# Designing a minibinder against a DUF6673 protein

The target was a DUF6673 domain-containing protein from *Thomasclavelia ramosa*, possibly a single domain of it.

Target sequence: MSLEELKKLYDIDFEDIDFLERYYNAYTKFNNRIKSIKKDGNVIEKLKKTCEYYRKFFDEIFGNGASNKLFGNKNNIRLLEETLMTLIQENERTNERMASRRMKVQPKNRAQRRNQK

Starting minibinder, 72 residues: DSLDDYDFIPEDEILIGKNRFLSYRVRKKDGGAVTLVQILRVARRLREELGLIVFILPDEKSDKDWYVLIVE

The target site was mostly helical. It combined aromatic and aliphatic residues, including Tyr27, Phe30, Val43, Leu47 and Met85, with charged ones such as Arg78, Glu81 and the loop residue Lys39.

Every structure and binding outcome here was computed, not measured. Each step made substitutions in the parent, the best binder up to that point.

## 1. I14A, L40Y and L57K

With I14A, L40Y and L57K, predicted binding deteriorated relative to the starting design. The substitutions shortened a first-strand side chain, put a ring on the helix and added charge to the third strand. Neither design could be placed reliably on the target, so contacts offered no explanation.

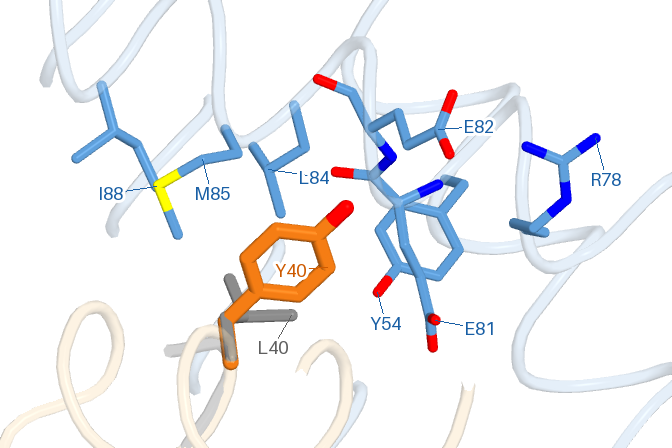
L40Y near target Tyr54, Leu84 and Met85, with the old side chain gray, the new one orange and target residues blue. Here and below, any dashes link polar atoms that lie close in one sampled model; the text goes by what most predictions agree on, which may be fewer bonds.

## 2. L57R and P58H

Against the parent, L57R with P58H was predicted to be better. The binder now had a defined placement. Its third-strand Arg57 lay against target Lys39 and hydrogen-bonded to that residue's backbone, while its loop residue His58 rested on target Lys35. These polar side chains may have suited the lysine-rich region, although neither was tested alone. Both were carried forward.

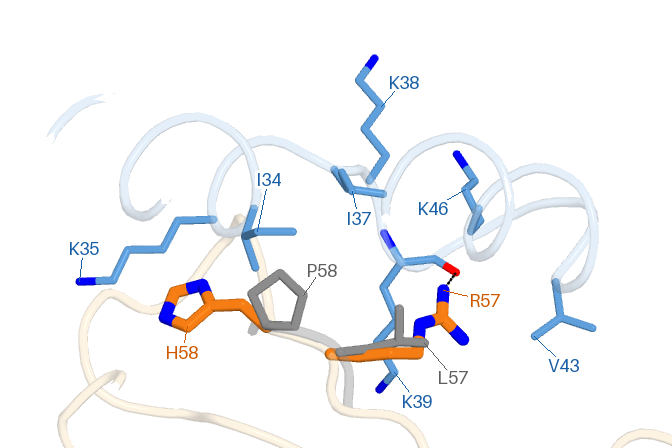
L57R and P58H with target Lys35, Lys38 and Lys39.

## 3. R44I

The modelled interaction suffered greatly with R44I. Arg44, on the binder's helix, had leaned on target Met85, and the variant had no dependable placement. A shorter, β-branched side chain may have fitted this position poorly.

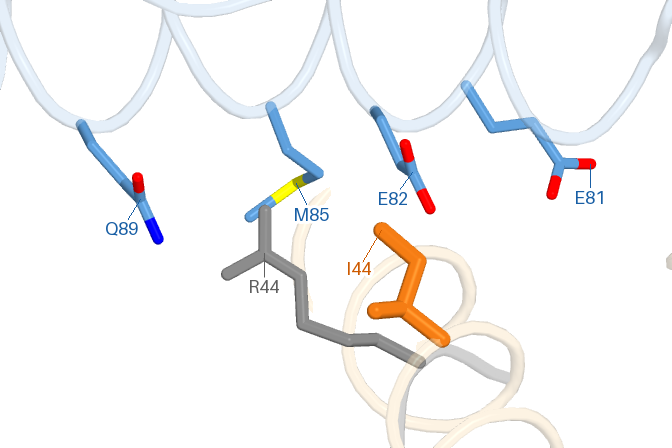
R44I near target Glu81, Glu82 and Met85.

## 4. L69I

Taken alone, L69I appeared to disfavor binding strongly in the prediction. Leu69, on the binder's fourth strand, had only grazed target Val43, yet moving its branch point left the binding arrangement uncertain. So light a contact did not explain so large a loss.

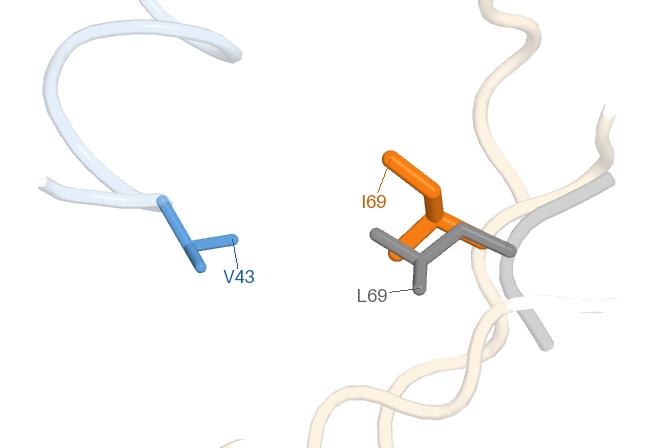
L69I beside target Val43.

## 5. Y67D

The Y67D variant was predicted to bind tighter than the parent. On the binder's fourth strand, Tyr67 had touched and hydrogen-bonded to target Lys39; Asp67 formed a salt bridge instead. Binder Asp59 also gained a salt bridge to that lysine, while binder Arg57 lost its backbone hydrogen bond and sat near the lysine's like charge. The new attractions plausibly outweighed those costs, and Y67D was kept.

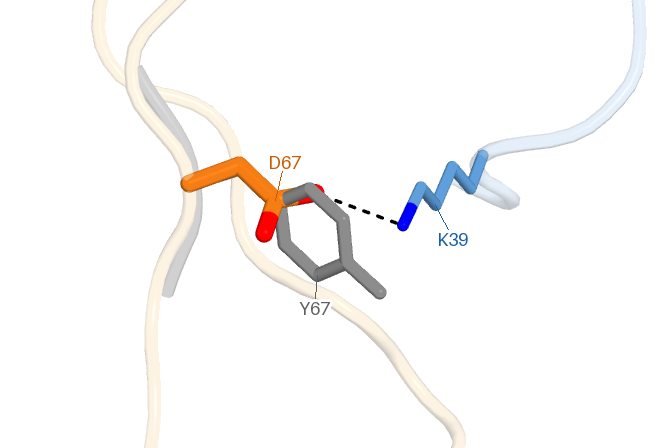
Y67D beside target Lys39.

## 6. R44Y and I53D

The computed outcome for R44Y with I53D was a loss. Binder Arg44 had contacted target Met85 and hydrogen-bonded to target Gln89, whereas tyrosine only brushed Gln89. Binder Leu40 also lost Met85. In a binder loop, Asp53 gained a salt bridge to target Arg78, apparently too little compensation.

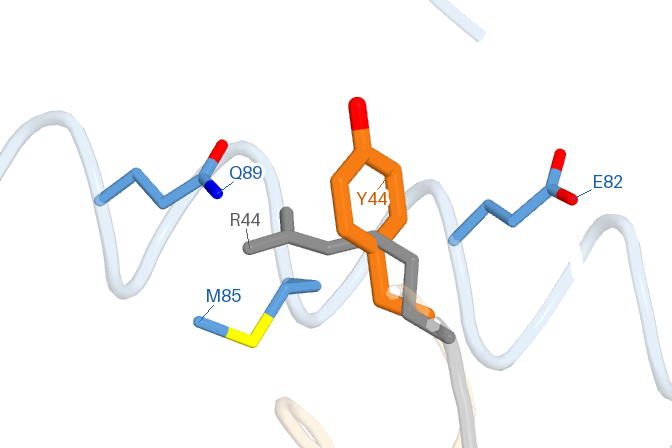
R44Y near target Glu82, Met85 and Gln89.

## 7. V37I

With V37I, predicted binding deteriorated. Val37, on the binder's helix, had touched target Tyr27 and Ile88, but isoleucine kept only Ile88. Binder Ile14 also lost target Val43, suggesting that the added bulk shifted how the binder sat.

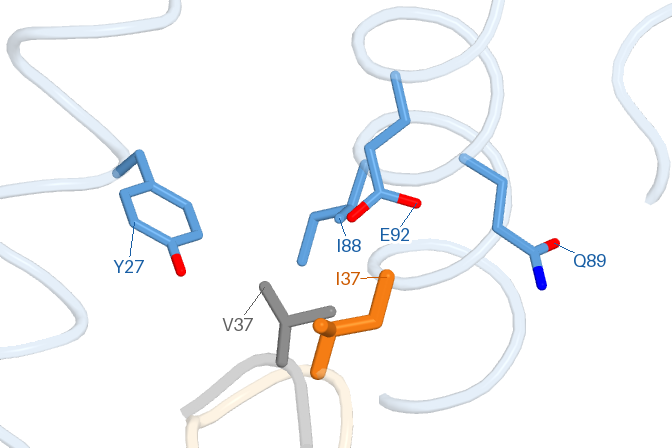
V37I with target Tyr27 and Ile88.

## 8. R44Y

Against the parent, R44Y alone was computed to be far worse. Tyrosine gave up arginine's contacts with target Met85 and Gln89 and found no lasting replacement. Binder Asp59 lost its salt bridge to target Lys39, and binder Glu48 approached target Glu82, a probably repulsive pairing.

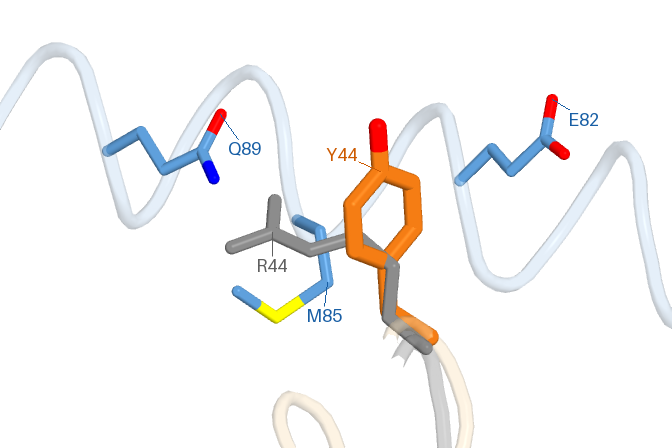
R44Y with target Glu82, Met85 and Gln89.

## 9. R44Y, R47A and L69I

The modelled interaction suffered with R44Y, R47A and L69I. Here binder Tyr44 reached target Glu82 and Met85. Alanine at helix position 47 removed a positive charge near target Arg78, but sacrificed most of that contact and a salt bridge to target Glu81. Binder Ile69 had no steady partner, and binder Leu40 exchanged target Glu81 and Met85 for Phe30. No single substitution could be blamed.

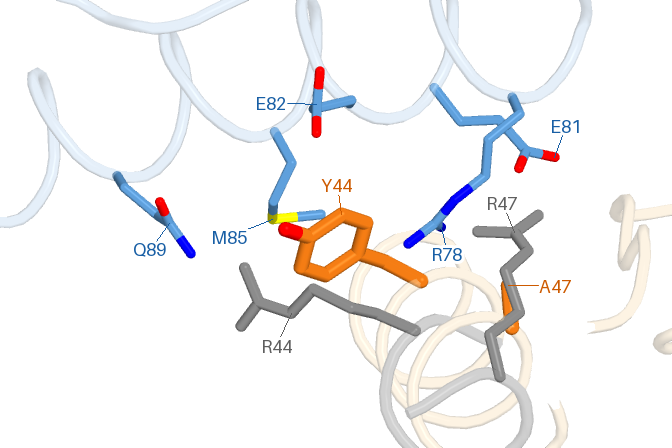
R44Y and R47A near target Arg78, Glu82 and Met85.

## 10. I53D

On its own, I53D appeared neutral for predicted binding. Binder Ile53 had made no persistent target contact, and aspartate added a salt bridge to target Arg78. Such a pair may gain little when both charges must give up contact with water.

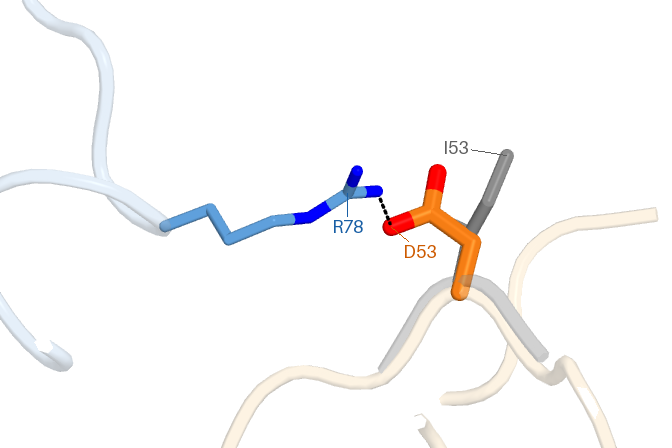
I53D beside target Arg78.

## 11. L36M

The L36M variant was predicted to bind more weakly than the parent. Both side chains at this helix position met target Tyr27, Phe30 and Asn31, so the contacts did not explain the difference. Flexible methionine may have cost more to hold in place.

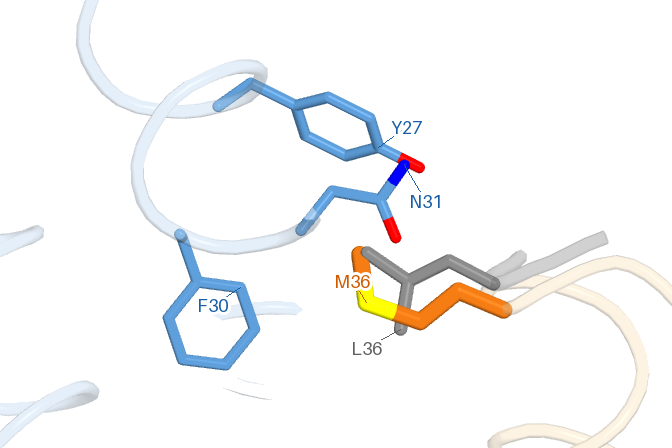
L36M with target Tyr27, Phe30 and Asn31.

## 12. F55K

The computed outcome for F55K was a large loss. Phe55, on the binder's third strand, had nestled against target Leu47 and Ile77, and the variant could not be positioned with confidence. A charged side chain probably suited that hydrophobic patch poorly.

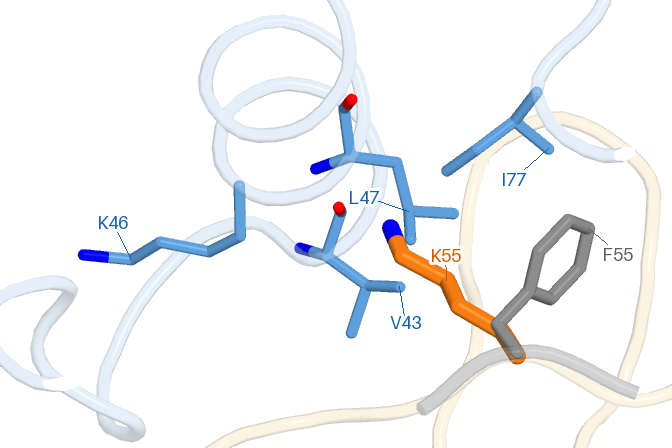
F55K overlaid on the parent's pose, near target Leu47 and Ile77.

## 13. L40G and E60N

With L40G and E60N, predicted binding deteriorated sharply. Binder Leu40 had touched target Glu81 and Met85, while the binder's loop residue Glu60 had met target Lys38 and hydrogen-bonded to the Lys39 backbone. No reliable complex emerged. Glycine removes packing and tends to loosen helices, and asparagine removes a charge, so either could have contributed.

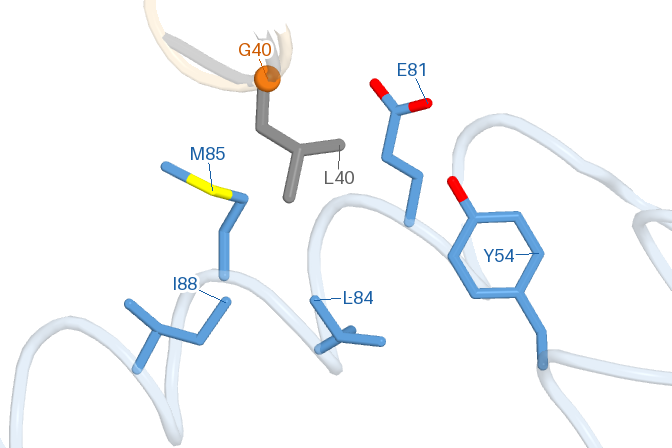
L40G overlaid on the parent's pose, near target Tyr54, Glu81 and Met85.

## 14. E11K, F21M and R47L

Against the parent, E11K, F21M and R47L together were predicted to be far worse. Binder Glu11, on the first strand, and Arg47 had formed salt bridges with target Lys39 and Glu81, respectively. Binder Phe21, on the second strand, had rested on target Val43. The variant's placement was unresolved; charge reversal beside Lys39 was one possible cause.

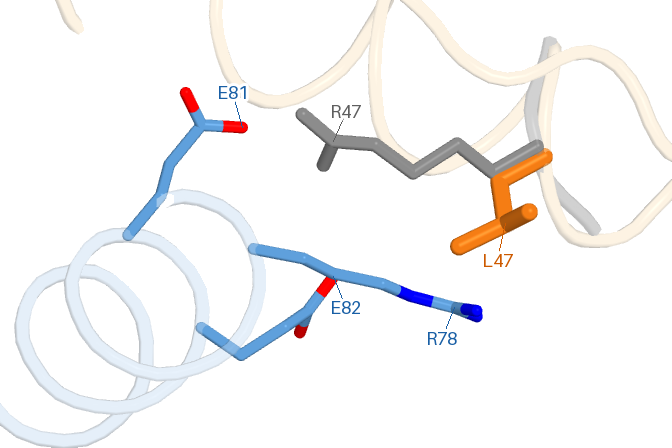
R47L overlaid on the parent's pose, near target Arg78, Glu81 and Glu82.

## 15. F21L

The modelled interaction was essentially unaffected by F21L. Leucine preserved the contact with target Val43, suggesting that the ring was dispensable in this parent. Phe21 was retained.

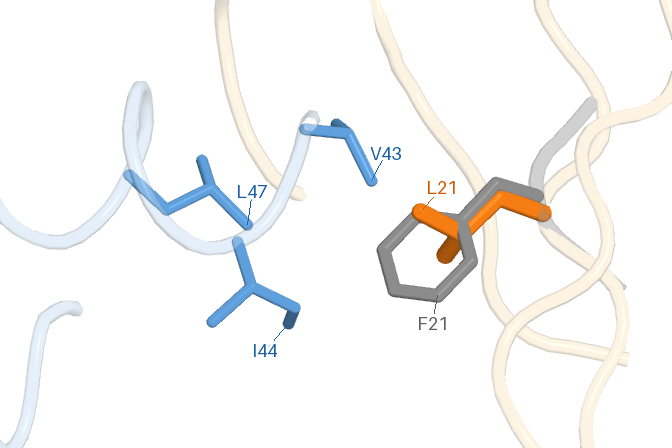
F21L with target Val43, Ile44 and Leu47.

## 16. I16P, F21Y and E60K

Taken together, I16P, F21Y and E60K strongly disfavored predicted binding. Binder Ile16 had covered target Val43 and Ile44, with binder Phe21 also on Val43, and the variant had no clear placement. Proline could have disrupted the first strand, tyrosine added a hydroxyl near hydrophobic residues, and lysine could have repelled target Lys38 and Lys39. These effects could not be separated.

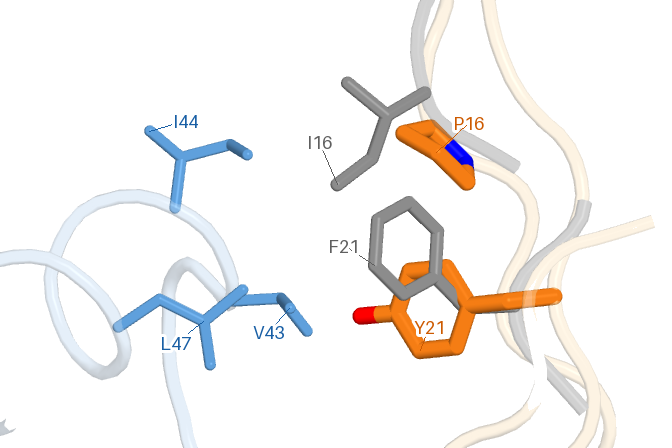
I16P and F21Y overlaid on the parent's pose, near target Val43, Ile44 and Leu47.

## 17. R44Y, R47A and I53D

The variant with R44Y, R47A and I53D was predicted to bind much tighter than the parent, and all three were kept. Binder Tyr44 lay across target Glu81, Glu82 and Met85, giving up arginine's hydrogen bond to Gln89. Binder Ala47 touched target Arg78 without a like charge, although the Glu81 salt bridge was gone. Binder Asp53 rested on target Ile77 rather than pairing with Arg78.

Elsewhere, binder Phe21 gained target Ile44 and Leu47, and the backbone of binder Val37 hydrogen-bonded to target Tyr27. Binder Leu40 lost target Glu81 and Met85.

This variant differed from that of step 6 only by R47A, so in that background alanine turned a predicted loss into a large gain. It may have relieved repulsion and let tyrosine settle. Step 9 showed that the same helix pair was not sufficient with L69I in place of I53D.

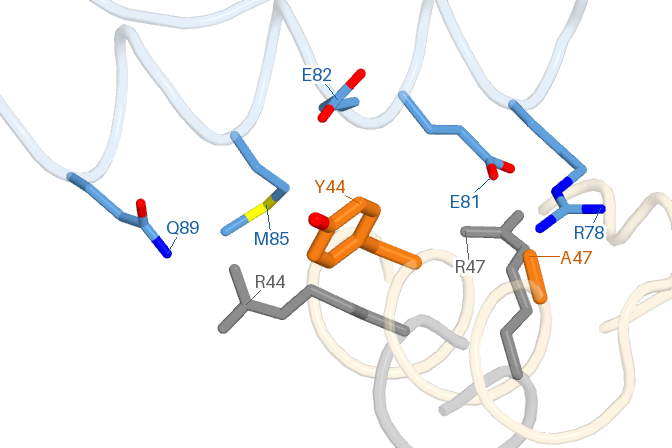
R44Y and R47A with target Arg78, Glu81, Glu82 and Met85.

## What the target wanted from a binder

The best design came from step 17. It carried R44Y, R47A, I53D, L57R, P58H and Y67D, had a confidently modelled interface, and was predicted to bind far better than the start.

Final sequence: DSLDDYDFIPEDEILIGKNRFLSYRVRKKDGGAVTLVQILRVAYRLAEELGLDVFIRHDEKSDKDWDVLIVE

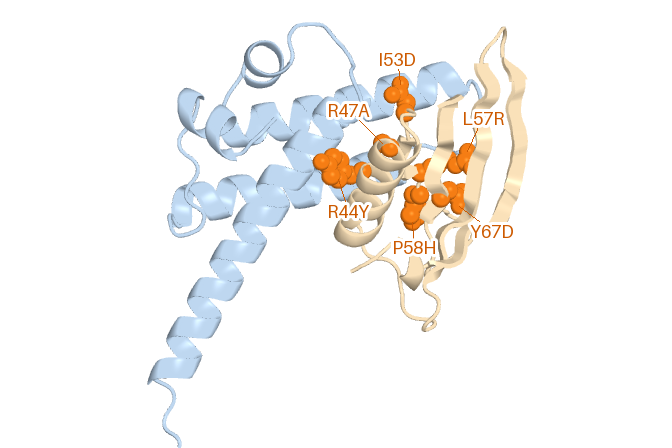
The final complex, with the target pale blue, the binder pale orange and side chains that differ from the start as orange spheres.

The predictions favored hydrophobic coverage of the target's helices. Binder Leu36 and Val37 met target Tyr27, and binder Leu40 met target Phe30, Tyr54 and Leu84. The binder's strands supplied Ile14, Ile16, Phe21, Phe55 and Leu69 to the patch formed by target Val43, Ile44, Leu47 and Ile77.

Around target Lys39, they favored acidic partners at binder positions 11, 59 and 67, alongside the jointly introduced Arg57 and His58. Near target Arg78 and Met85, they favored binder Tyr44, a small Ala47 and Asp53 as a set, with binder Arg41 bridging to target Glu92.

They argued against lysine at binder position 55, methionine at 36, isoleucine at 37, 44 or 69, and tyrosine at 44 without its accompanying substitutions.